# Fitting a nanobody to coenzyme PQQ synthesis protein D

A protein surface that mixes acidic and hydrophobic groups poses two chemical problems. A binder must cover the nonpolar side chains closely, and it must supply partners for the carboxylates and backbone groups that it separates from water. Coenzyme PQQ synthesis protein D from Paenibacillus offers such a surface, built from helices, strands and their connecting loops. The binder here is a 126-residue nanobody.

Target sequence: MKYARNVFIQTRILNDKTYAVKNNDVYLLDEVAYKIWSLLDGERTVDEVATAIAEEYKADKETVLGDVNEFIQELKDVDFIEVV

Starting nanobody sequence: EVQLQASGGGLVQAGGSLRLSCAASGRGVRTRGMAWFRQAPGKEREFVTAIGWLGSRASYTDSVKGRFTISRDNAKNTVYLEMNSLKPEDTAVYYCATYRGVQPYGPEDESAMDYWGQGTQVTVSS

Predicted starting complex, target first:
């Protein structure tokens, strides 16, 4: 399954914090959350996203894959991503 | 439904050290950041420190920088707060809490927290 970022969300990094603006709403993204969201480019599979995150944070791939799938549901709930 | 169990509080003399633990369980705990807040008698609850998902970026309130260290054991879903060089003004009930990776507040704002532990008392004597 592939997902793509909502193109209407603008992001800005300020003082080491990542802000995302959706409509008039401002959200803060955790560092890992932002990296996952940034990797969801309509071309990467969820498995490829999890692999990249597991490598960067030296974490177990299977555990990260489960976490990425849970986080994708959070992103869908706030309309940050869509199915491709 | 995340459940949080804070522990490790106690009485310590000024200059001493304590280690707090916050054990988390339940669905979604691994994908949340975790924070410590504290409330001294007669004062509002205030931010102490937070650590992101997978132990990413930690942040600290200015008054504890260099003395407190937050860390996270992702396998145990447990966050630790190493408190060194304790001062009487560190006396408070310490609460651990969780926050989602995407939310309208930052981890320094208690409105960002979706689950809270019961707190553990830290008392620093002169």
């Amino acid at each position: 399954m592939k997902y793509a970022r909502n193109v209407f969300i603008q992001t800005r990094i300020l003082n080491d914090k990542t802000y995302a603006v959706k409509n008039n709403d401002v959200y803060l993204l955790d560092e890992v959350a932002y990296k996952i969201w940034s990797l969801l480019d309509g071309e990467r599979t969820v498995d490829e996203v999890a692999t990249a995150i597991a490598e960067e944070y030296k974490a177990d791939k299977e555990t990260v894959l489960g976490d990425v799938n849970e986080f994708i549901q959070e992103l869908k709930d706030v309309d940050f991503i869509e199915v491709v | 439904e995340v459940q949080l169990q804070a522990s490790g509080g106690g009485l310590v003399q000024a200059g001493g050290s304590l280690r707090l633990s916050c054990a988390a369980s339940g669905r979604g705990v691994r994908t949340r950041g975790m924070a410590w807040f504290r409330q001294a008698p007669g004062k509002e609850r205030e931010f102490v420190t937070a650590i992101g998902w997978l132990g990413s970026r930690a942040s600290y309130t200015d008054s504890v920088k260099g003395r407190f260290t937050i860390s996270r054991d992702n396998a145990k879903n447990t966050v630790y707060l190493e408190m060194n060089s304790l001062k009487p003004e560190d006396t408070a009930v310490y609460y651990c809490a969780t926050y989602r990776g995407v939310q309208p507040y930052g981890p320094e704002d208690e409105s960002a927290m979706d689950y809270w532990g019961q707190g553990t008392q830290v008392t620093v004597s002169s």

All structures are computed, and each mutation's effect is inferred from how a structure prediction model scores the interface, not from measurement. Residues are numbered sequentially along each chain, without an antibody numbering scheme, and all mutations are in the nanobody.

In the starting model, the nanobody's CDR1 loop places Arg30 in a salt bridge with target Asp67. From CDR2, Trp53 rests against target Val32, Ala33, Ile36, Asp67 and Phe71, while Arg57 pairs with target Glu31. In CDR3, Gly101 and Gln103 form backbone hydrogen bonds with target Asp30 and Leu28, respectively. Between them, Val102 meets target Tyr27, Phe71 and Phe80.

## 1. R30K + V102Y

This mutant is predicted to destabilize the complex severely, and the starting design stays. The model cannot place the nanobody reliably, so there are no new contacts to interpret. Lysine keeps the charge that paired with target Asp67 but lacks arginine's broad hydrogen-bonding group. Tyrosine brings bulk and a hydroxyl to the hydrophobic patch that held binder Val102. Either change could be responsible.

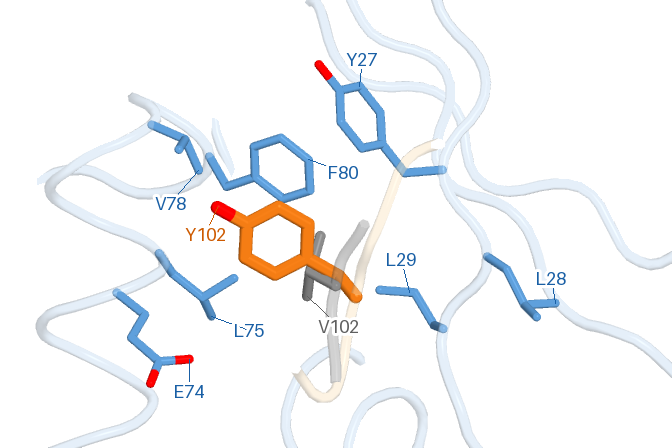
V102Y is shown with the old side chain in gray, the new one in orange and target residues, including Tyr27, Leu75 and Phe80, in blue. In every panel, a dashed line is a polar contact in that particular model; a bond that most other predictions lack is treated as absent in the text.

## 2. S56N + G106V

Predicted affinity is lower than for the starting design, and the pair is dropped. In CDR2, Asn56 turns serine's simple contact with target Glu31 into a hydrogen bond and reaches target Tyr57. In CDR3, Val106 leans on target Leu28, which glycine only grazed. Binder Thr31 also gains a hydrogen bond to target Glu74, but binder Trp53 loses its backbone hydrogen bond to target Asp30. The gains may come at the cost of loop geometry, though neither mutation can be blamed individually.

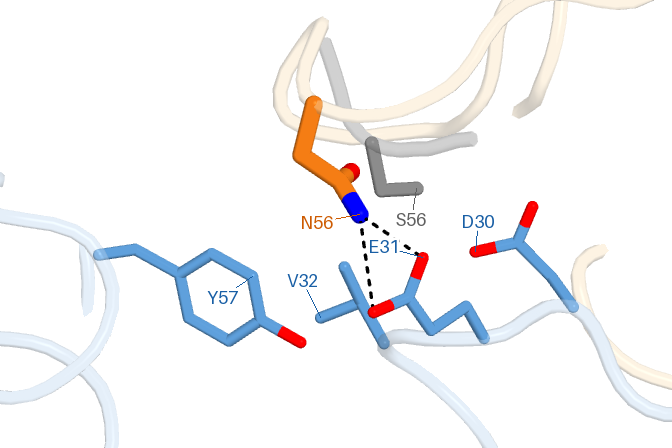
S56N is shown with target Asp30, Glu31, Val32 and Tyr57.

## 3. V102I

The mutation is predicted to be helpful, and this mutant becomes the best design so far. Isoleucine keeps valine's contacts with target Tyr27, Phe71 and Phe80 and adds Leu29 and Leu75, although binder Arg100 loses contact with target Glu74. These hydrophobic residues form a pocket between a target strand and helix. One extra carbon probably fills it more completely without burying anything polar.

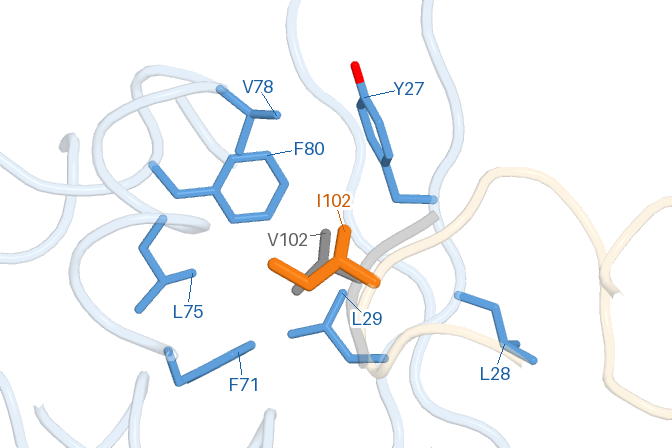
V102I is shown among target Tyr27, Leu29, Phe71, Leu75 and Phe80.

## 4. G55L

Leucine at this CDR2 position is far inferior by the score and is not kept. Neither residue makes a lasting contact with the target, but the surroundings shift. Binder Arg57 loses its salt bridge to target Glu31 and binder Trp53 leaves target Ala33, while binder Gly28 gains a backbone hydrogen bond to target Glu70. Glycine permits backbone angles that leucine disfavors, so the cost may lie in the shape of the loop.

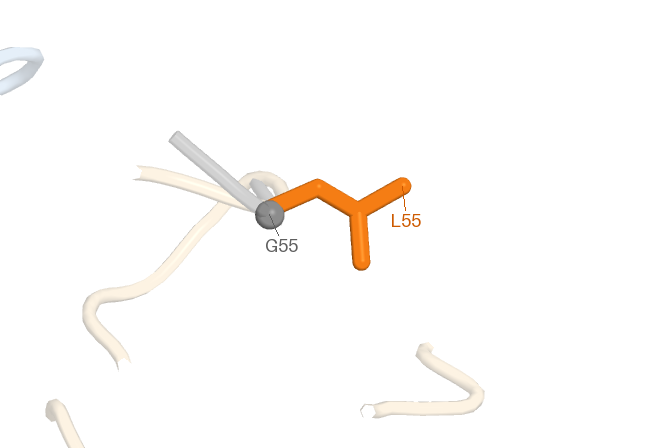
G55L is shown with no target residue near enough to be drawn.

## 5. Y105P

Predicted affinity falls sharply, so binder Tyr105 stays. This CDR3 tyrosine only brushes target Leu28, whereas proline sits against target Val26. That exchange does not explain so large a penalty. Proline restricts the backbone and removes an amide hydrogen, either of which might disturb the loop.

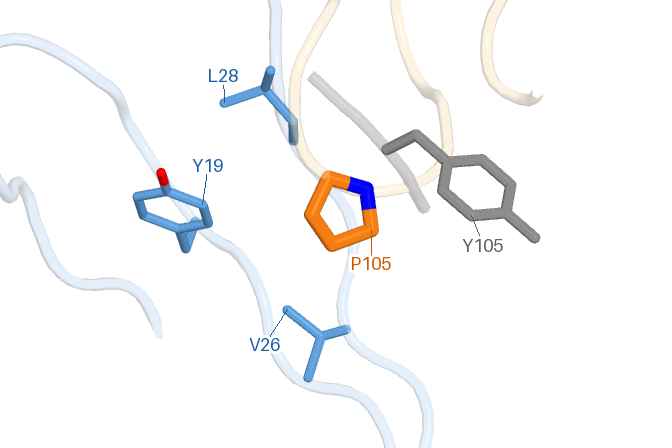
Y105P is shown with target Tyr19, Val26 and Leu28.

## 6. G55L + Q103R

Together these mutations are predicted to destabilize the complex, and the V102I mutant remains the best design so far. Binder Arg103 keeps glutamine's backbone hydrogen bond with target Leu28 and adds a salt bridge to target Asp30. Binder Arg100 regains target Glu74.

CDR2, however, loosens. Leu55 only skims target Tyr57, while Trp53 loses its hydrogen bond to target Asp30, Leu54 leaves target Tyr57 and Ser56 leaves target Glu31. Because G55L alone fares worse on the same background, it is the likelier source of the harm.

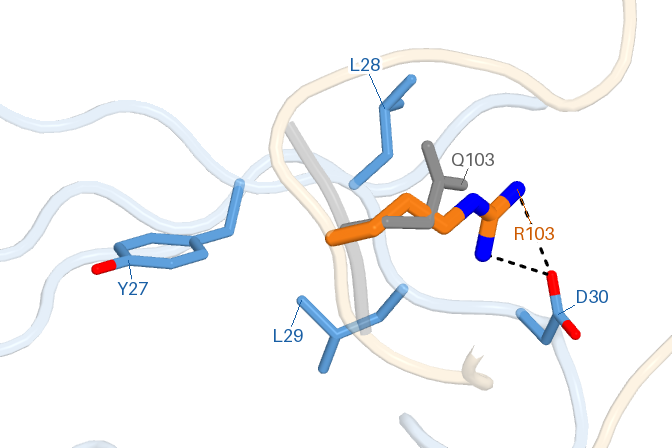
Q103R is shown with target Tyr27, Leu28, Leu29 and Asp30.

## 7. G101A + Q103R

This pair is superior by the score, and both mutations join Ile102 in the best design so far. Binder Ala101 preserves glycine's backbone hydrogen bond with target Asp30 and brings a methyl group against target Phe71. Binder Arg103 retains the backbone pairing with target Leu28 and adds a further hydrogen bond to that residue's backbone. Binder Trp53 loses contact with target Ala33.

Both substitutions plausibly reinforce a CDR3 segment that already follows the target's main chain, but their shares of the gain cannot be separated.

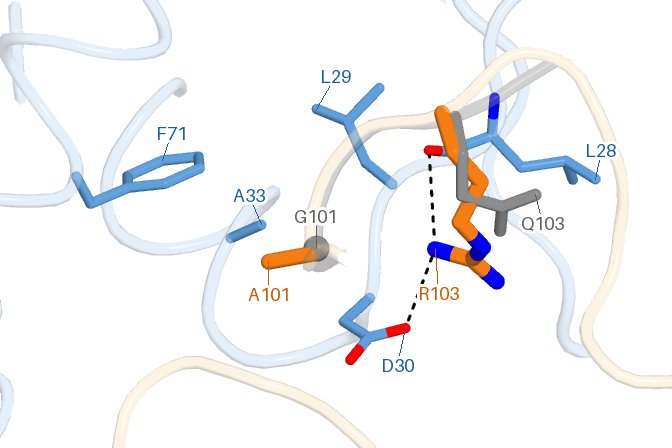
G101A + Q103R is shown with target Leu28, Leu29, Asp30, Ala33 and Phe71.

## 8. G28Y + I102V

The combination is predicted to be harmful and is set aside. In CDR1, Tyr28 lies against target Glu70, which glycine scarcely reached. Binder Val102 touches the same target residues as isoleucine does on this background: Tyr27, Leu29, Phe71 and Phe80. The contacts therefore offer no clear cause. Looser filling of the pocket would agree with mutant 3, but the tyrosine may also contribute.

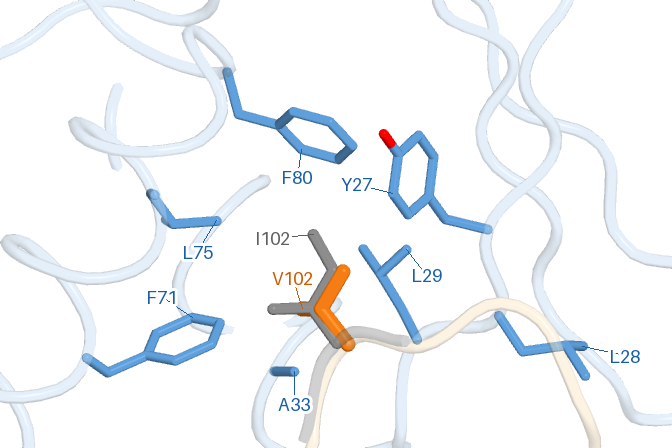
I102V is shown among target Tyr27, Leu29, Phe71, Leu75 and Phe80.

## 9. G52L

Predicted affinity is much lower, and the mutation is rejected. Binder Gly52, next to Trp53 in CDR2, makes only glancing contact with target Asp30. Leucine presses against that aspartate, and binder Ser56 loses target Glu31, although binder Ile102 picks up target Leu75. A bulky hydrocarbon probably crowds this spot and shields a carboxylate from water without offering it a partner.

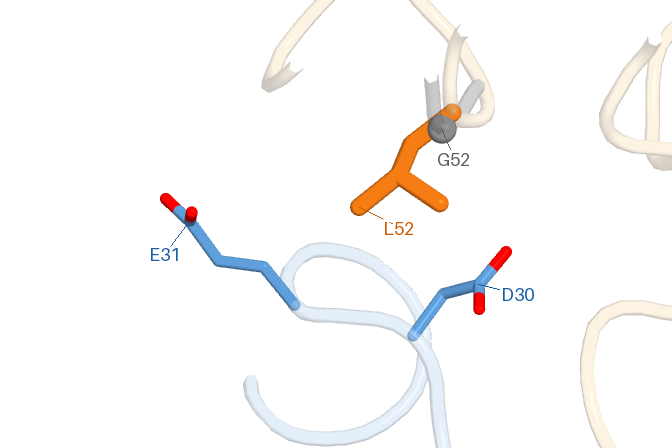
G52L is shown beside target Asp30 and Glu31.

## 10. G33N

This CDR1 mutant is inferior by the score, so the best design so far is unchanged. Glycine has no consistent target contact, whereas asparagine hydrogen-bonds to target Asp30, as binder Trp53 now does too. Binder Tyr105 gains contact with target Tyr19 and a backbone hydrogen bond with target Val26, while binder Arg30 loses target Thr63. These mostly favorable changes do not account for the result, a reminder that added hydrogen bonds need not mean a better interface.

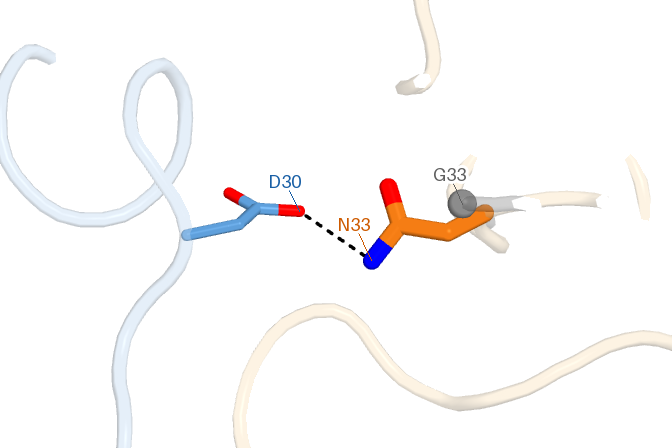
G33N is shown beside target Asp30.

## 11. I102M + P104R

These mutations are predicted to stabilize the complex, and both are carried forward. Binder Met102 keeps isoleucine's contacts with target Tyr27, Leu29, Phe71 and Phe80 and extends to Glu74, Leu75 and Val78. Its flexible, unbranched chain seems able to follow the pocket farther along the helix.

Binder Pro104 lay at the fringe of target Val26 and Tyr27. Arginine forms a salt bridge with target Asp25, hydrogen-bonds to the backbone of Val26 and lies along Tyr27. Each new residue suits its surroundings, and the gain belongs to the pair.

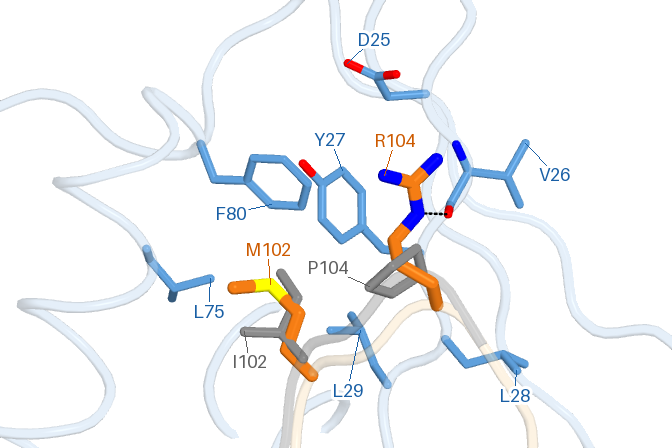
I102M + P104R is shown with target Asp25, Val26, Tyr27, Leu29, Leu75 and Phe80.

## 12. G55L

On the new background, this mutation is predicted to be harmful and is discarded. Leucine just reaches target Glu31, where glycine made no stable contact, but binder Ser56 and Arg57 both lose their hold on that glutamate. Binder Ala101 and Arg103 gain a contact and a salt bridge, respectively, with target Asp30, evidently without compensating. CDR2 contacts suffer in every mutant carrying Leu55, which supports a structural role for the glycine.

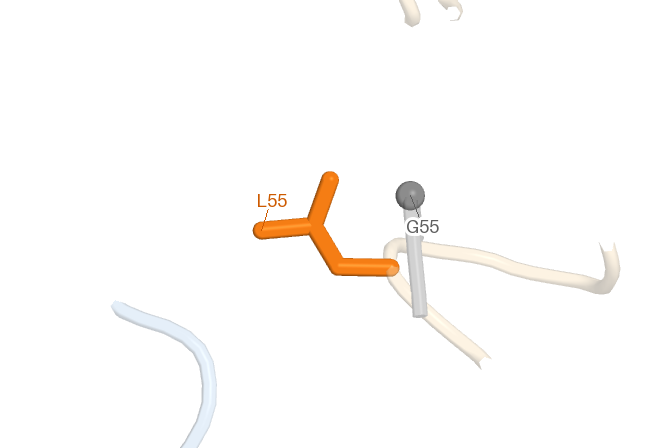
G55L is shown without target residues, since none lies close enough.

## 13. R104W

Tryptophan is predicted to destabilize the complex strongly, so binder Arg104 is retained. The indole rests against target Asp25, but the salt bridge, the hydrogen bond to target Val26 and the contact with target Tyr27 all disappear. Binder Met102 also loses target Phe71. This strand appears to favor a flexible, positively charged donor over aromatic bulk, although the comparison does not reveal how much arginine gains over the original proline.

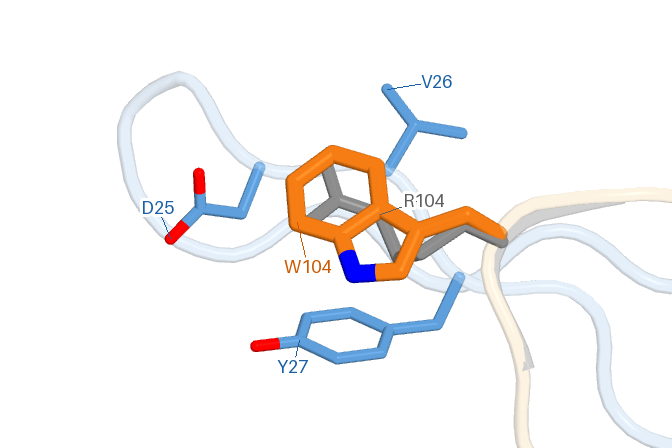
R104W is shown with target Asp25, Val26 and Tyr27.

## 14. A101M

By the score this mutant is greatly inferior, and binder Ala101 stays. Methionine keeps the backbone hydrogen bond with target Asp30 and sets its side chain against target Asp30 and Phe71. Binder Arg57 and Arg103 gain contacts with target Asp16 and Leu28, respectively, but binder Met102 loses target Phe71. The longer side chain probably competes with its neighbor for a space that tolerates glycine or alanine.

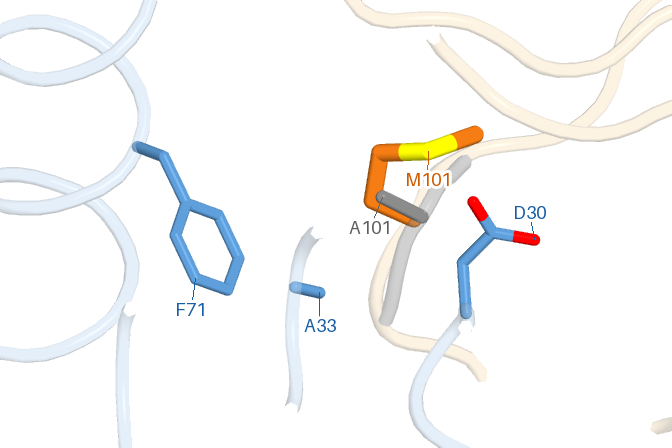
A101M is shown with target Asp30, Ala33 and Phe71.

## 15. G52N

Asparagine lowers predicted affinity by a wide margin and is not adopted. It lightly touches target Asp30, Glu31 and Val32, where glycine grazed only Asp30. Binder Ser56 trades its packing against target Glu31 for a hydrogen bond and reaches target Tyr57, and binder Thr31 meets target Glu70. Meanwhile, binder Trp53 loses target Phe71 and binder Arg30 no longer lies against target Asp67. Since polar and nonpolar replacements both fare badly, the constraint at binder position 52 is probably space or backbone shape.

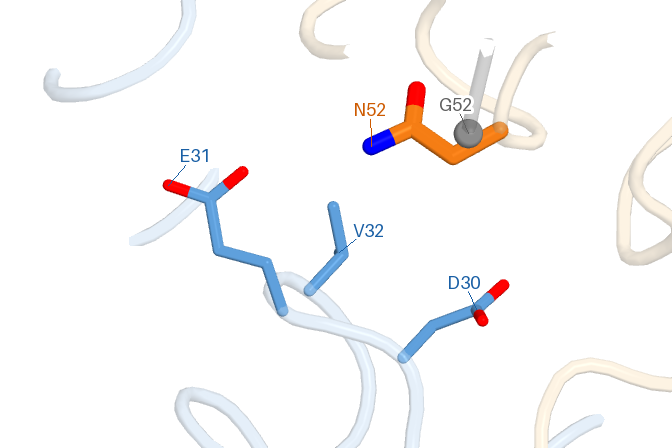
G52N is shown with target Asp30, Glu31 and Val32.

## 16. Y105P + E110P

The two CDR3 prolines are predicted to be harmful, and the best design so far stands. Binder Pro105 makes faint contacts with target Tyr19, Val26 and Leu28, in place of tyrosine's faint contact with Leu28. Binder position 110 has no persistent target contact as either residue. The contacts leave the loss unexplained. An unfavorable loop constraint would fit mutant 5, but E110P has no separate test.

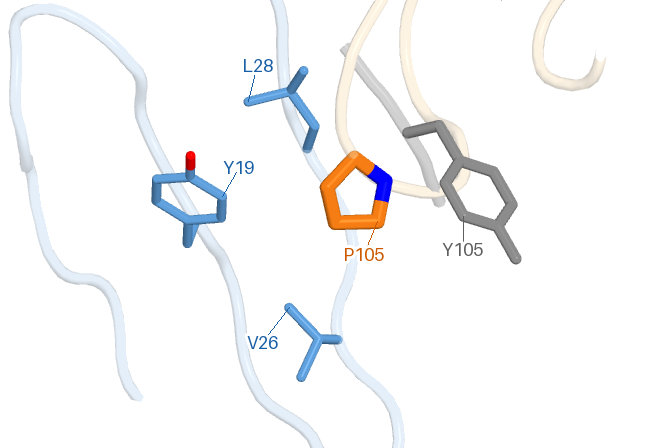
Y105P is shown near target Tyr19, Val26 and Leu28.

## The final design

Mutant 11 is the best overall. It differs from the starting nanobody by G101A + V102M + Q103R + P104R, all in CDR3. Its interface is modelled with confidence, and it is far superior to the start by the score.

Final nanobody sequence: EVQLQASGGGLVQAGGSLRLSCAASGRGVRTRGMAWFRQAPGKEREFVTAIGWLGSRASYTDSVKGRFTISRDNAKNTVYLEMNSLKPEDTAVYYCATYRAMRRYGPEDESAMDYWGQGTQVTVSS

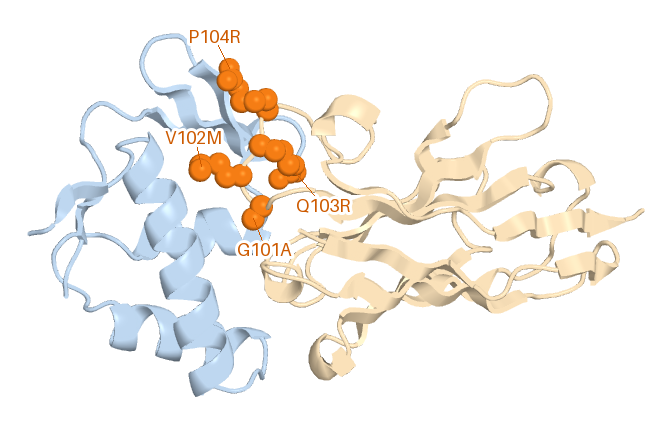
The final complex is shown with the target in pale blue, the nanobody in pale orange and the side chains that differ from the start as orange spheres.

## What this target wants from a binder

The predictions favor a CDR3 that follows the target's main chain and fills the adjacent hydrophobic pocket. Binder positions 101 and 103 supply backbone hydrogen bonds to target Asp30 and Leu28, with a small residue preferred at 101 and arginine well accommodated at 103. Position 102 calls for a nonpolar, nonaromatic side chain among target Tyr27, Leu29, Phe71, Leu75, Val78 and Phe80. Isoleucine improves on valine, and methionine reaches farthest.

Around this pocket, the favored design matches charges. Binder Arg104 pairs with target Asp25, Arg100 with target Glu74, Arg57 with target Glu31, Arg30 with target Asp67 and Glu108 with target Lys17. Binder Trp53 and Leu54 cover the helical surface around target Val32. Of these residues, only Arg104 is tested by a single substitution.

The predictions argue against bulk at binder position 101, tryptophan at 104 and proline at 105. They also favor keeping binder glycines 33, 52 and 55, where every tested replacement lowers predicted affinity despite adding contacts somewhere in the interface.